Q: The target is a domain of human histone deacetylase 6: GPTPLPWCPHLVAVCPIPAAGLDVTQPCGDCGTIQENWVCLSCYQVYCGRYINGHMLQHHGNSGHPLVLSYIDLSAWCYYCQAYVHHQALLDVKNIAHQNKFGEDMPHPH

The starting binder is a nanobody of 123 residues: QVQLVESGGGLVQAGGSLRLSCAASESLSRFIRMGWFRQAPGPEREFVATISISLGNTYYRNSVKGRFTISRDNAKNTVYLQMNNMKPEDTAVYYCAAYRYAPGNRNRVEDYWGQGTQVTVSS

Backbone model:
């Protein structure tokens, strides 16, 4: 995919990760799909992408929150810059999502 | 072939309870998440409840919180939906869904669905 921007001015809107952590299989807060969801990096609500029902775009429109993290490939998108962004400020949230997706969700046969 | 078979539907009076079961043809450990959706005449299929298989994290549609409980029994390869204090608006065909990552590609989620079980709540 495209090389992300190394910085964007909206990184100031990224808020602390919730103490409960992240669940990359959390359903969309509006329609309940687990397909192609994103988490908002300002409020940590989860909604689906534009190719499902577009509820994260609707959330951006309603809230003005700029940056969202994909639970598919862990890329971060800024709606105002219309670009992927990667910066040191995003490392912790990407690592927590990665650990949830790959470290804790691998089932073990009994 | 993954198969999901729902049971436990039927007729119940308002205020009553039902328990739905969804038996999977494979170990539940092969799924990342299972859940329940419902479809009444007219509206599209709507989310009801879901549970992650490994951690047991649950999420509910707001209108069923406090009344419905999703749970799993890994030994029986079964997920349950306990529905209490039922209301006429809960009347629908209830569908079980199961999800797992595609082989070799954790960027793609495969979904599997049962055939549905009718739940009718009379006033």
């Amino acid at each position: 995919g495209p090389t992300p921007l190394p910085w964007c001015p909206h990184l100031v809107a990224v808020c602390p990760i919730p103490a409960a952590g992240l669940d990359v299989t959390q359903p969309c807060g509006d329609c309940g799909t687990i397909q192609e969801n994103w988490v908002c990096l300002s409020c940590y609500q989860v909604y689906c992408g534009r190719y499902i029902n577009g509820h994260m775009l609707q959330h951006h429109g309603n809230s003005g929150h700029p940056l969202v993290l994909s639970y598919i490939d862990l890329s971060a998108w800024c709606y105002y810059c219309q670009a992927y962004v990667h910066h040191q400020a995003l490392l912790d949230v990407k690592n927590i999502a990665h650990q949830n997706k790959f470290g804790e969700d691998m089932p073990h046969p009994h | 072939q993954v198969q999901l078979v729902e049971s436990g539907g039927g007729l119940v009076q308002a205020g009553g309870s039902l328990r739905l079961s969804c038996a999977a043809s494979e170990s539940l450990s092969r799924f990342i998440r299972m859940g329940w959706f419902r479809q009444a005449p007219g509206p599209e299929r709507e989310f009801v409840a879901t549970i992650s298989i490994s951690l047991g994290n649950t999420y509910y549609r707001n209108s069923v919180k406090g009344r419905f409980t999703i749970s799993r029994d890994n030994a029986k390869n079964t997920v349950y939906l306990q529905m209490n204090n039922m209301k006429p608006e809960d009347t629908a065909v209830y569908y079980c869904a199961a999800y797992r990552y595609a082989p070799g590609n954790r960027n793609r989620v495969e979904d599997y669905w049962g055939q549905g079980t009718q739940v009718t709540v009379s006033s």

Where do they meet?

A: Mostly on target loops, including Asp23 to Pro27, Gly32, Ile34, Gln35 and Ile72, with Lys101 and Phe102 on a helix. The binder's CDR1 and CDR2 loops face the stretch around Thr25, its framework covers Gly32, and its CDR3 reaches from Ile34 to the helix. Numbering runs sequentially along each chain, without an antibody scheme. All structures and effects here are computed predictions, untested by experiment.

Q: What does p.Arg33Leu do in the binder's CDR1?

A: It is predicted to be strongly deleterious. Arg33 forms a salt bridge with target Asp23, hydrogen bonds to the side chain and backbone of Thr25, and rests against Thr25 and Ile34. Leucine keeps only the Ile34 contact, and binder Val109 loses its backbone hydrogen bond to target Gln35. New packing by binder Phe47 and Leu55 apparently cannot replace these polar interactions.

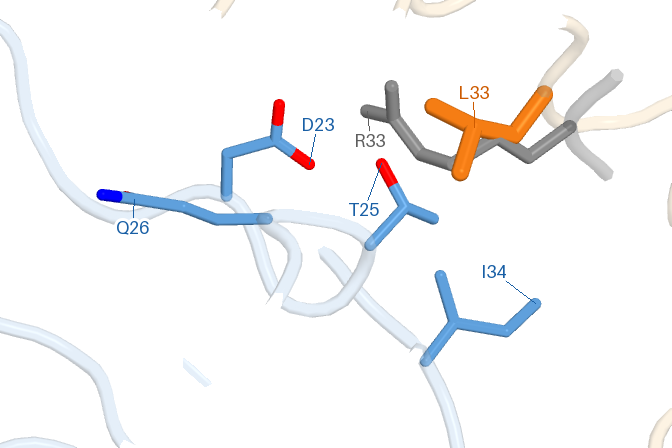
The p.Arg33Leu site, with the old side chain gray, the new one orange, and target Asp23, Thr25, Gln26 and Ile34 blue. Here and below, any dashes link polar atoms that lie close in one sampled model; the text goes by what most predictions agree on, which may be fewer bonds.

Q: And p.Tyr101Asn in CDR3?

A: This is also predicted to be strongly deleterious. Binder Tyr101 only grazes target Val24, Thr25 and Lys101, yet the mutant cannot be placed reliably on the target. Such light contacts do not explain the loss, though the ring may help shape CDR3.

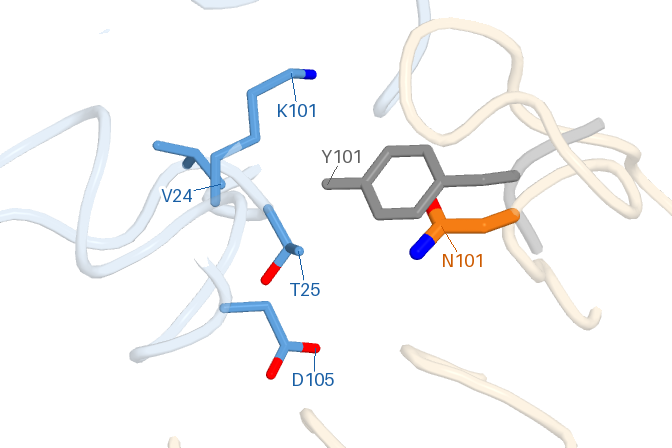
The p.Tyr101Asn site with target Val24, Thr25 and Lys101.

Q: What about p.Arg33Tyr + p.Leu55Pro + p.Tyr99Phe + p.Tyr101Leu, across all three CDRs?

A: The set is predicted to be strongly deleterious, leaving no dependable binding geometry. Tyrosine cannot reproduce the salt bridge to target Asp23, and proline restricts the CDR2 backbone. The binder tyrosines beside target Ile34 and Lys101 change too, so no single mutation can take the blame.

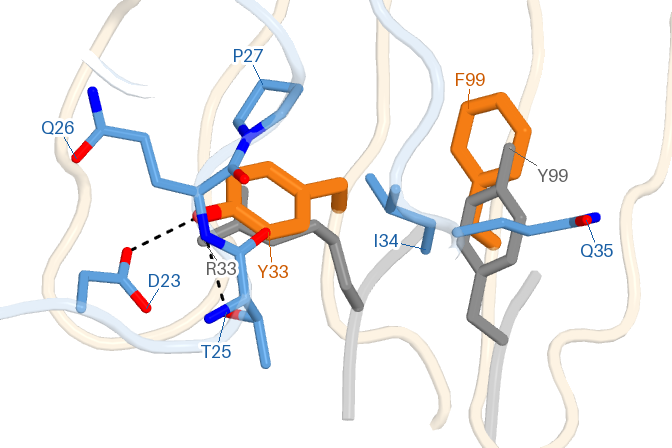
The p.Arg33Tyr + p.Tyr99Phe sites with target Asp23, Thr25, Ile34 and Gln35.

Q: How does p.Ser54Gly + p.Pro103Asp + p.Arg106Leu + p.Arg108Lys fare?

A: It is predicted to be deleterious. In CDR2, glycine loses the serine's hydrogen bond to target Asp105. In CDR3, Leu106 still touches target Phe102 and bonds to Lys101 through its own backbone, but lacks arginine's additional bond to the Lys101 backbone. Binder positions 103 and 108 make no lasting contact before or after. The lost bonds may contribute, but their effects are not separated.

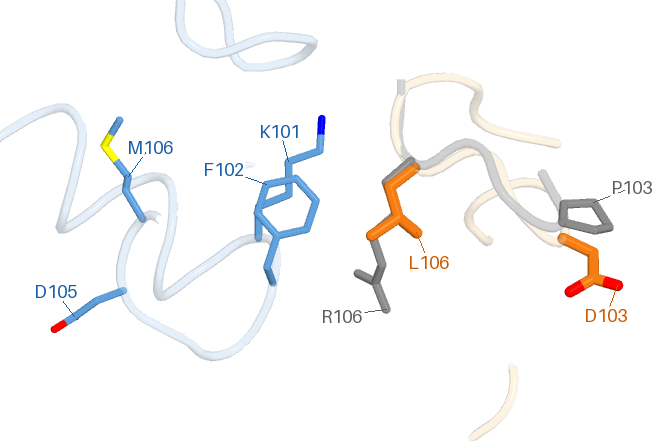
The p.Pro103Asp + p.Arg106Leu sites with target Lys101, Phe102 and Asp105.

Q: What happens with p.Arg106Trp alone?

A: That mutation is predicted to be beneficial, and the mutant replaces the starting design as the current lead. Tryptophan also gives up arginine's additional hydrogen bond, while keeping its own backbone bond to target Lys101. It now lies against Lys101 as well as Phe102. Its broad ring probably suits the surface formed by the lysine's hydrocarbon stem and the neighboring aromatic ring.

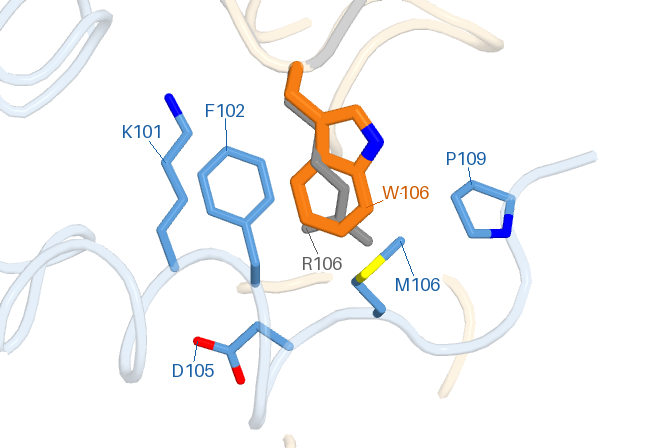
The p.Arg106Trp site with target Lys101, Phe102, Asp105 and Met106.

Q: With Trp106 carried forward, what of p.Ser29Phe + p.Arg33Leu + p.Ser52Thr + p.Tyr59Phe?

A: Together they are predicted to be strongly deleterious, and the binder's placement becomes uncertain. The set includes the Arg33 replacement that was costly alone, and removes the hydroxyl with which Tyr59 presumably bonds to target Asp23. The two binder serines had little or no contact to lose.

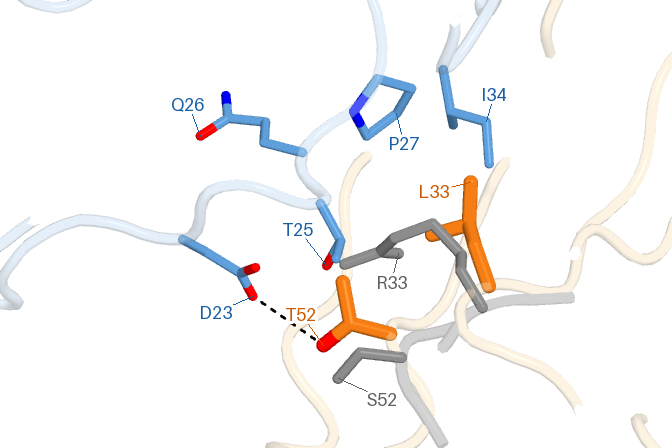
The p.Arg33Leu + p.Ser52Thr sites with target Asp23, Thr25, Pro27 and Ile34.

Q: And p.Ser29Asp + p.Arg33Gly + p.Tyr101Phe + p.Asp111Gln?

A: The prediction is strongly deleterious, with no trustworthy complex. Glycine removes the whole side chain that engages target Asp23 and Thr25, a plausible cause. However, binder Tyr101, which leans on target Lys101 in the current lead, also loses its hydroxyl, and the other mutations alter charge at the margins of the interface.

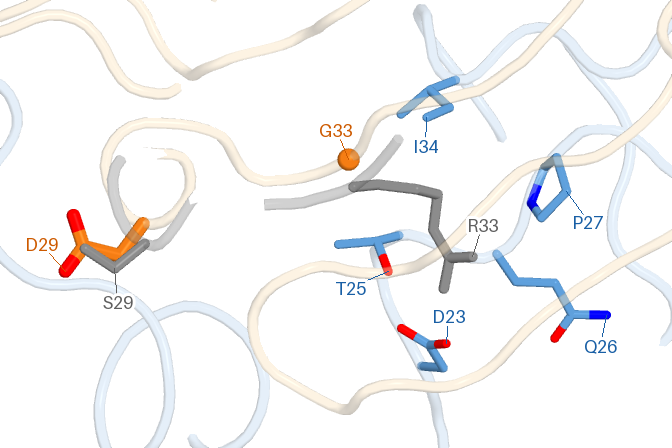
The p.Ser29Asp + p.Arg33Gly sites with target Asp23, Thr25 and Ile34.

Q: What does p.Ser52Tyr do in CDR2?

A: It is predicted to be strongly deleterious. The small serine just brushes target Thr25, and with tyrosine the binder finds no convincing placement. There may be no room for a ring here, since light contact need not mean empty space.

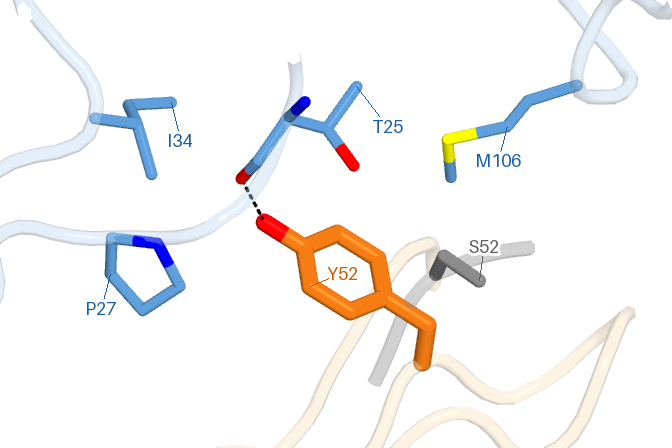
The p.Ser52Tyr site with target Thr25, Pro27, Ile34 and Met106.

Q: How about p.Ser54Ala + p.Tyr59Ile + p.Asn107Lys + p.Val109Gly?

A: This combination is predicted to be strongly deleterious, and its contacts cannot be read with confidence. In the current lead, Tyr59 engages target Asp23, Gln26 and Pro27, Asn107 meets target Ile72, and Val109 covers target Ile34 and Gln35. Binder Ser54 no longer has a stable partner. Disturbing several patches at once probably removes too much support.

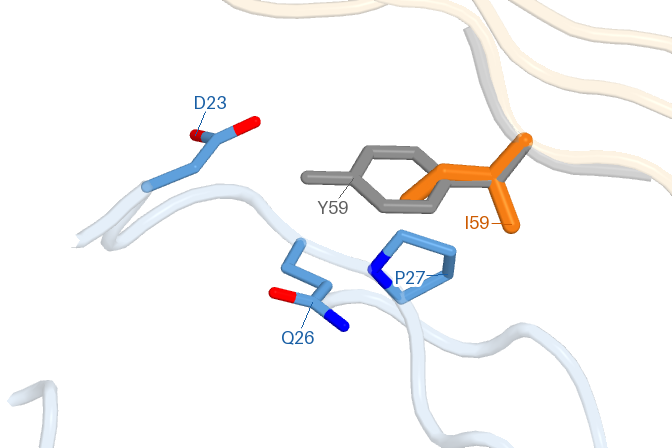
The p.Tyr59Ile site, with the mutant overlaid on the earlier design's pose, beside target Asp23, Gln26 and Pro27.

Q: What follows from p.Ile32Asp in CDR1?

A: A strongly deleterious effect is predicted. Binder Ile32 sits against target Thr25 and Ile34, whereas the mutant has no well-defined binding arrangement. Aspartate probably pays a penalty for bringing a charge onto this partly nonpolar patch.

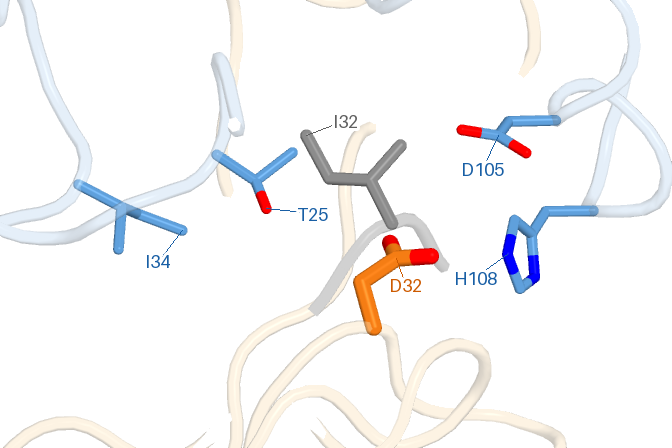
The p.Ile32Asp site with target Thr25, Ile34, Asp105 and His108.

Q: And p.Val109Ile in CDR3?

A: It is predicted to be beneficial, and joins Trp106 in the current lead. Like valine, isoleucine nestles against target Ile34 and Gln35 and makes a backbone hydrogen bond to Gln35. The partners are unchanged, so the gain may come from the extra carbon filling the same space more snugly.

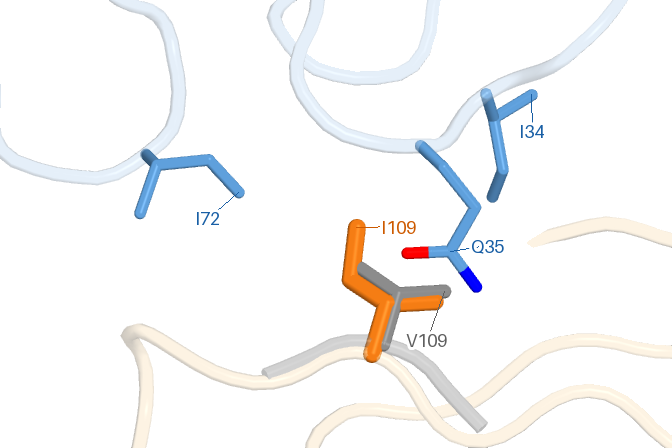
The p.Val109Ile site with target Ile34, Gln35 and Ile72.

Q: On that background, what does p.Tyr59Arg do in CDR2?

A: The change is predicted to be strongly deleterious. Arginine still lies along target Gln26 and Pro27, but trades the hydrogen bond to Asp23 for one to Gln26. Despite its charge, it forms no salt bridge with Asp23. Tyrosine's rigid ring seems better at positioning a hydrogen bond donor there.

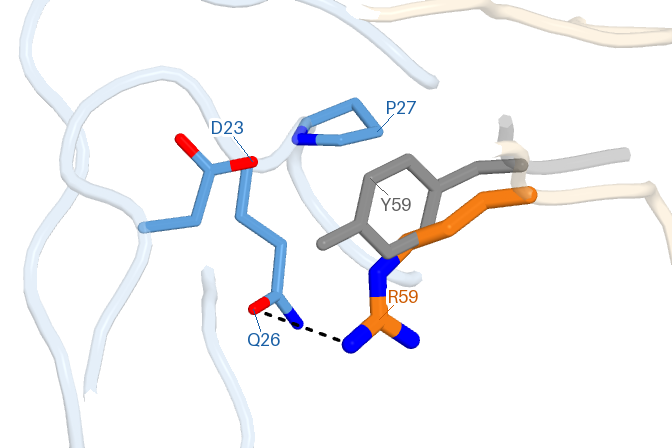
The p.Tyr59Arg site with target Asp23, Gln26 and Pro27.

Q: What about p.Asp111Glu in CDR3?

A: It is predicted to be neutral, so the current lead stays. Aspartate scarcely reaches target Gln35, while the longer glutamate touches it and forms a hydrogen bond. That bond may only repay the cost of displacing water and fixing a flexible side chain.

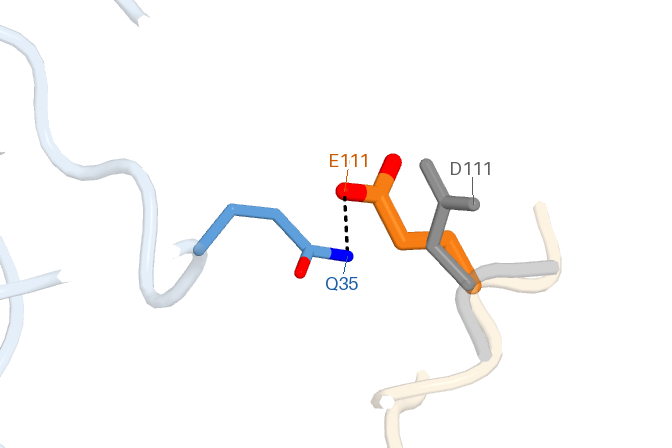
The p.Asp111Glu site with target Gln35.

Q: How does p.Arg33Leu behave with Trp106 and Ile109 present?

A: Again it is predicted to be strongly deleterious. Leucine cannot supply the salt bridge to target Asp23 or the hydrogen bonds to Thr25, and this time no reliable complex emerges. The CDR3 gains do not appear to compensate.

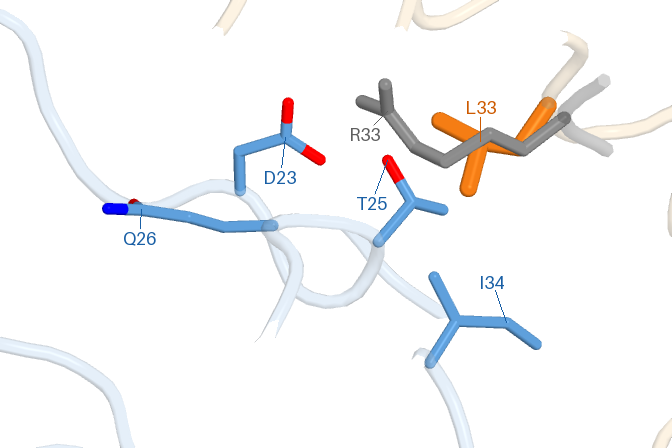
The p.Arg33Leu site with target Asp23, Thr25, Gln26 and Ile34.

Q: And p.Pro103Ala in CDR3?

A: The predicted effect is neutral, and the mutation is not kept. Proline has no persistent target contact, while alanine touches His110. That residue ends the target chain and may be too mobile to offer much.

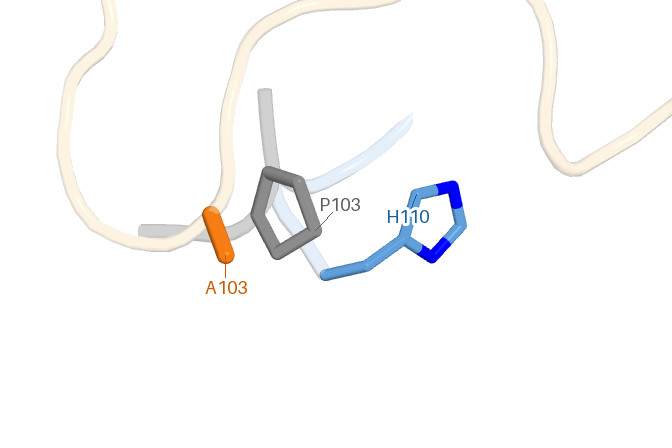
The p.Pro103Ala site with target His110.

Q: What comes of p.Ile32Val + p.Ser54Arg + p.Asn57Val + p.Asp111Glu?

A: This mutant is predicted to be beneficial and becomes the current lead. Val32 stays against target Thr25 but lets go of Ile34. In CDR2, position 54 still lacks a steady partner, and Val57, like asparagine, only skims target Asp23. Binder Glu111 hydrogen bonds to target Gln35, and the unchanged binder Tyr59 gains packing against target Asp23. These contacts do not clearly explain the gain, and since p.Asp111Glu was neutral alone, credit belongs to the set.

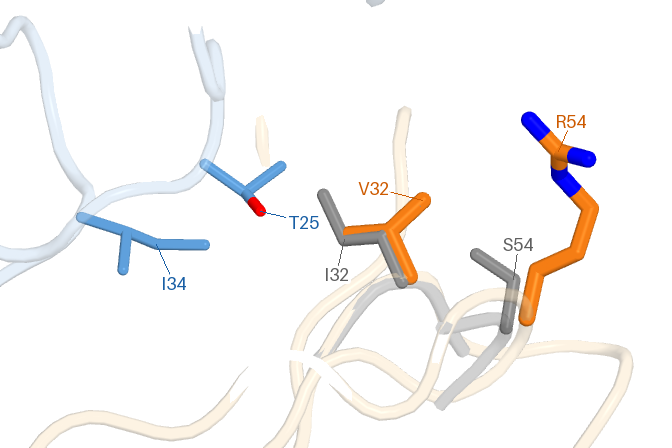
The p.Ile32Val + p.Ser54Arg sites with target Thr25 and Ile34.

Q: What does p.Tyr59Leu do from there?

A: It is predicted to be strongly deleterious. Leucine preserves contact with target Gln26 and Pro27 but loses both the hydrogen bond and the packing at Asp23. Binder Trp106 picks up target Met106, apparently without making up the difference. As with arginine at this position, losing Asp23 is the likely cost.

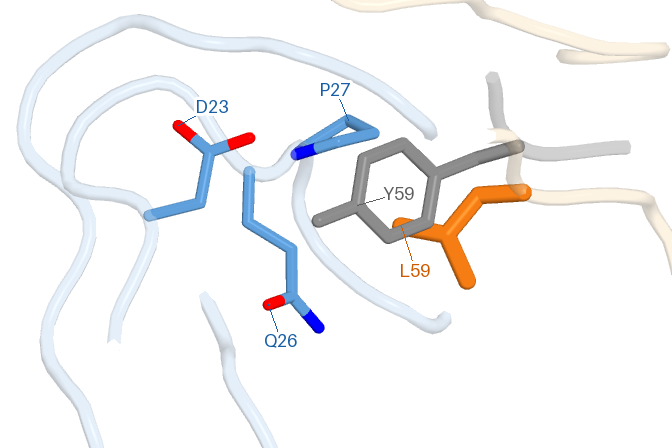
The p.Tyr59Leu site with target Asp23, Gln26 and Pro27.

Q: Which design comes out best overall?

A: The one carrying p.Ile32Val + p.Ser54Arg + p.Asn57Val + p.Arg106Trp + p.Val109Ile + p.Asp111Glu. Relative to the start, these are together predicted to be strongly beneficial, with a confidently modelled interface. Its sequence is: QVQLVESGGGLVQAGGSLRLSCAASESLSRFVRMGWFRQAPGPEREFVATISIRLGVTYYRNSVKGRFTISRDNAKNTVYLQMNNMKPEDTAVYYCAAYRYAPGNWNRIEEYWGQGTQVTVSS

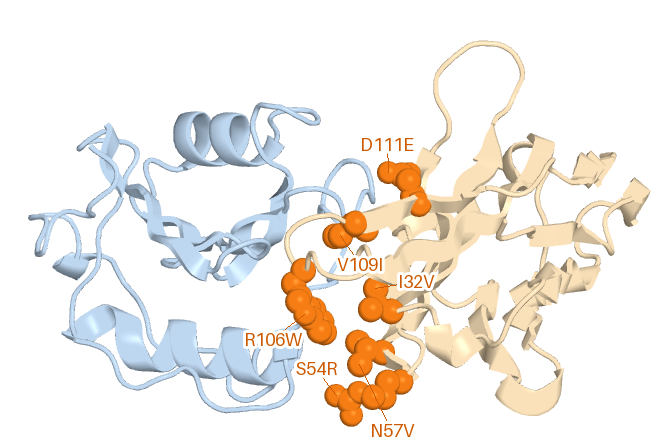
The final complex, with the target pale blue, the binder pale orange, and side chains that differ from the start as orange spheres.

Q: So what does this target want from a binder?

A: The predictions favor a polar anchor at target Asp23 and Thr25. Binder Arg33 supplies charge and hydrogen bonds, while binder Tyr59 bonds to Asp23 and lays its ring along target Gln26 and Pro27. Around that anchor they favor nonpolar packing: a broad aromatic at binder position 106 against target Lys101 and Phe102, isoleucine at 109 against target Ile34, Gln35 and Ile72, and a branched hydrophobic residue at 32 beside target Thr25.

They argue against replacing binder Arg33 or Tyr59, and against aspartate at 32, a bulky ring at 52 or asparagine in place of Tyr101. Extra peripheral contacts, as at binder positions 103 and 111, bring no predicted gain on their own.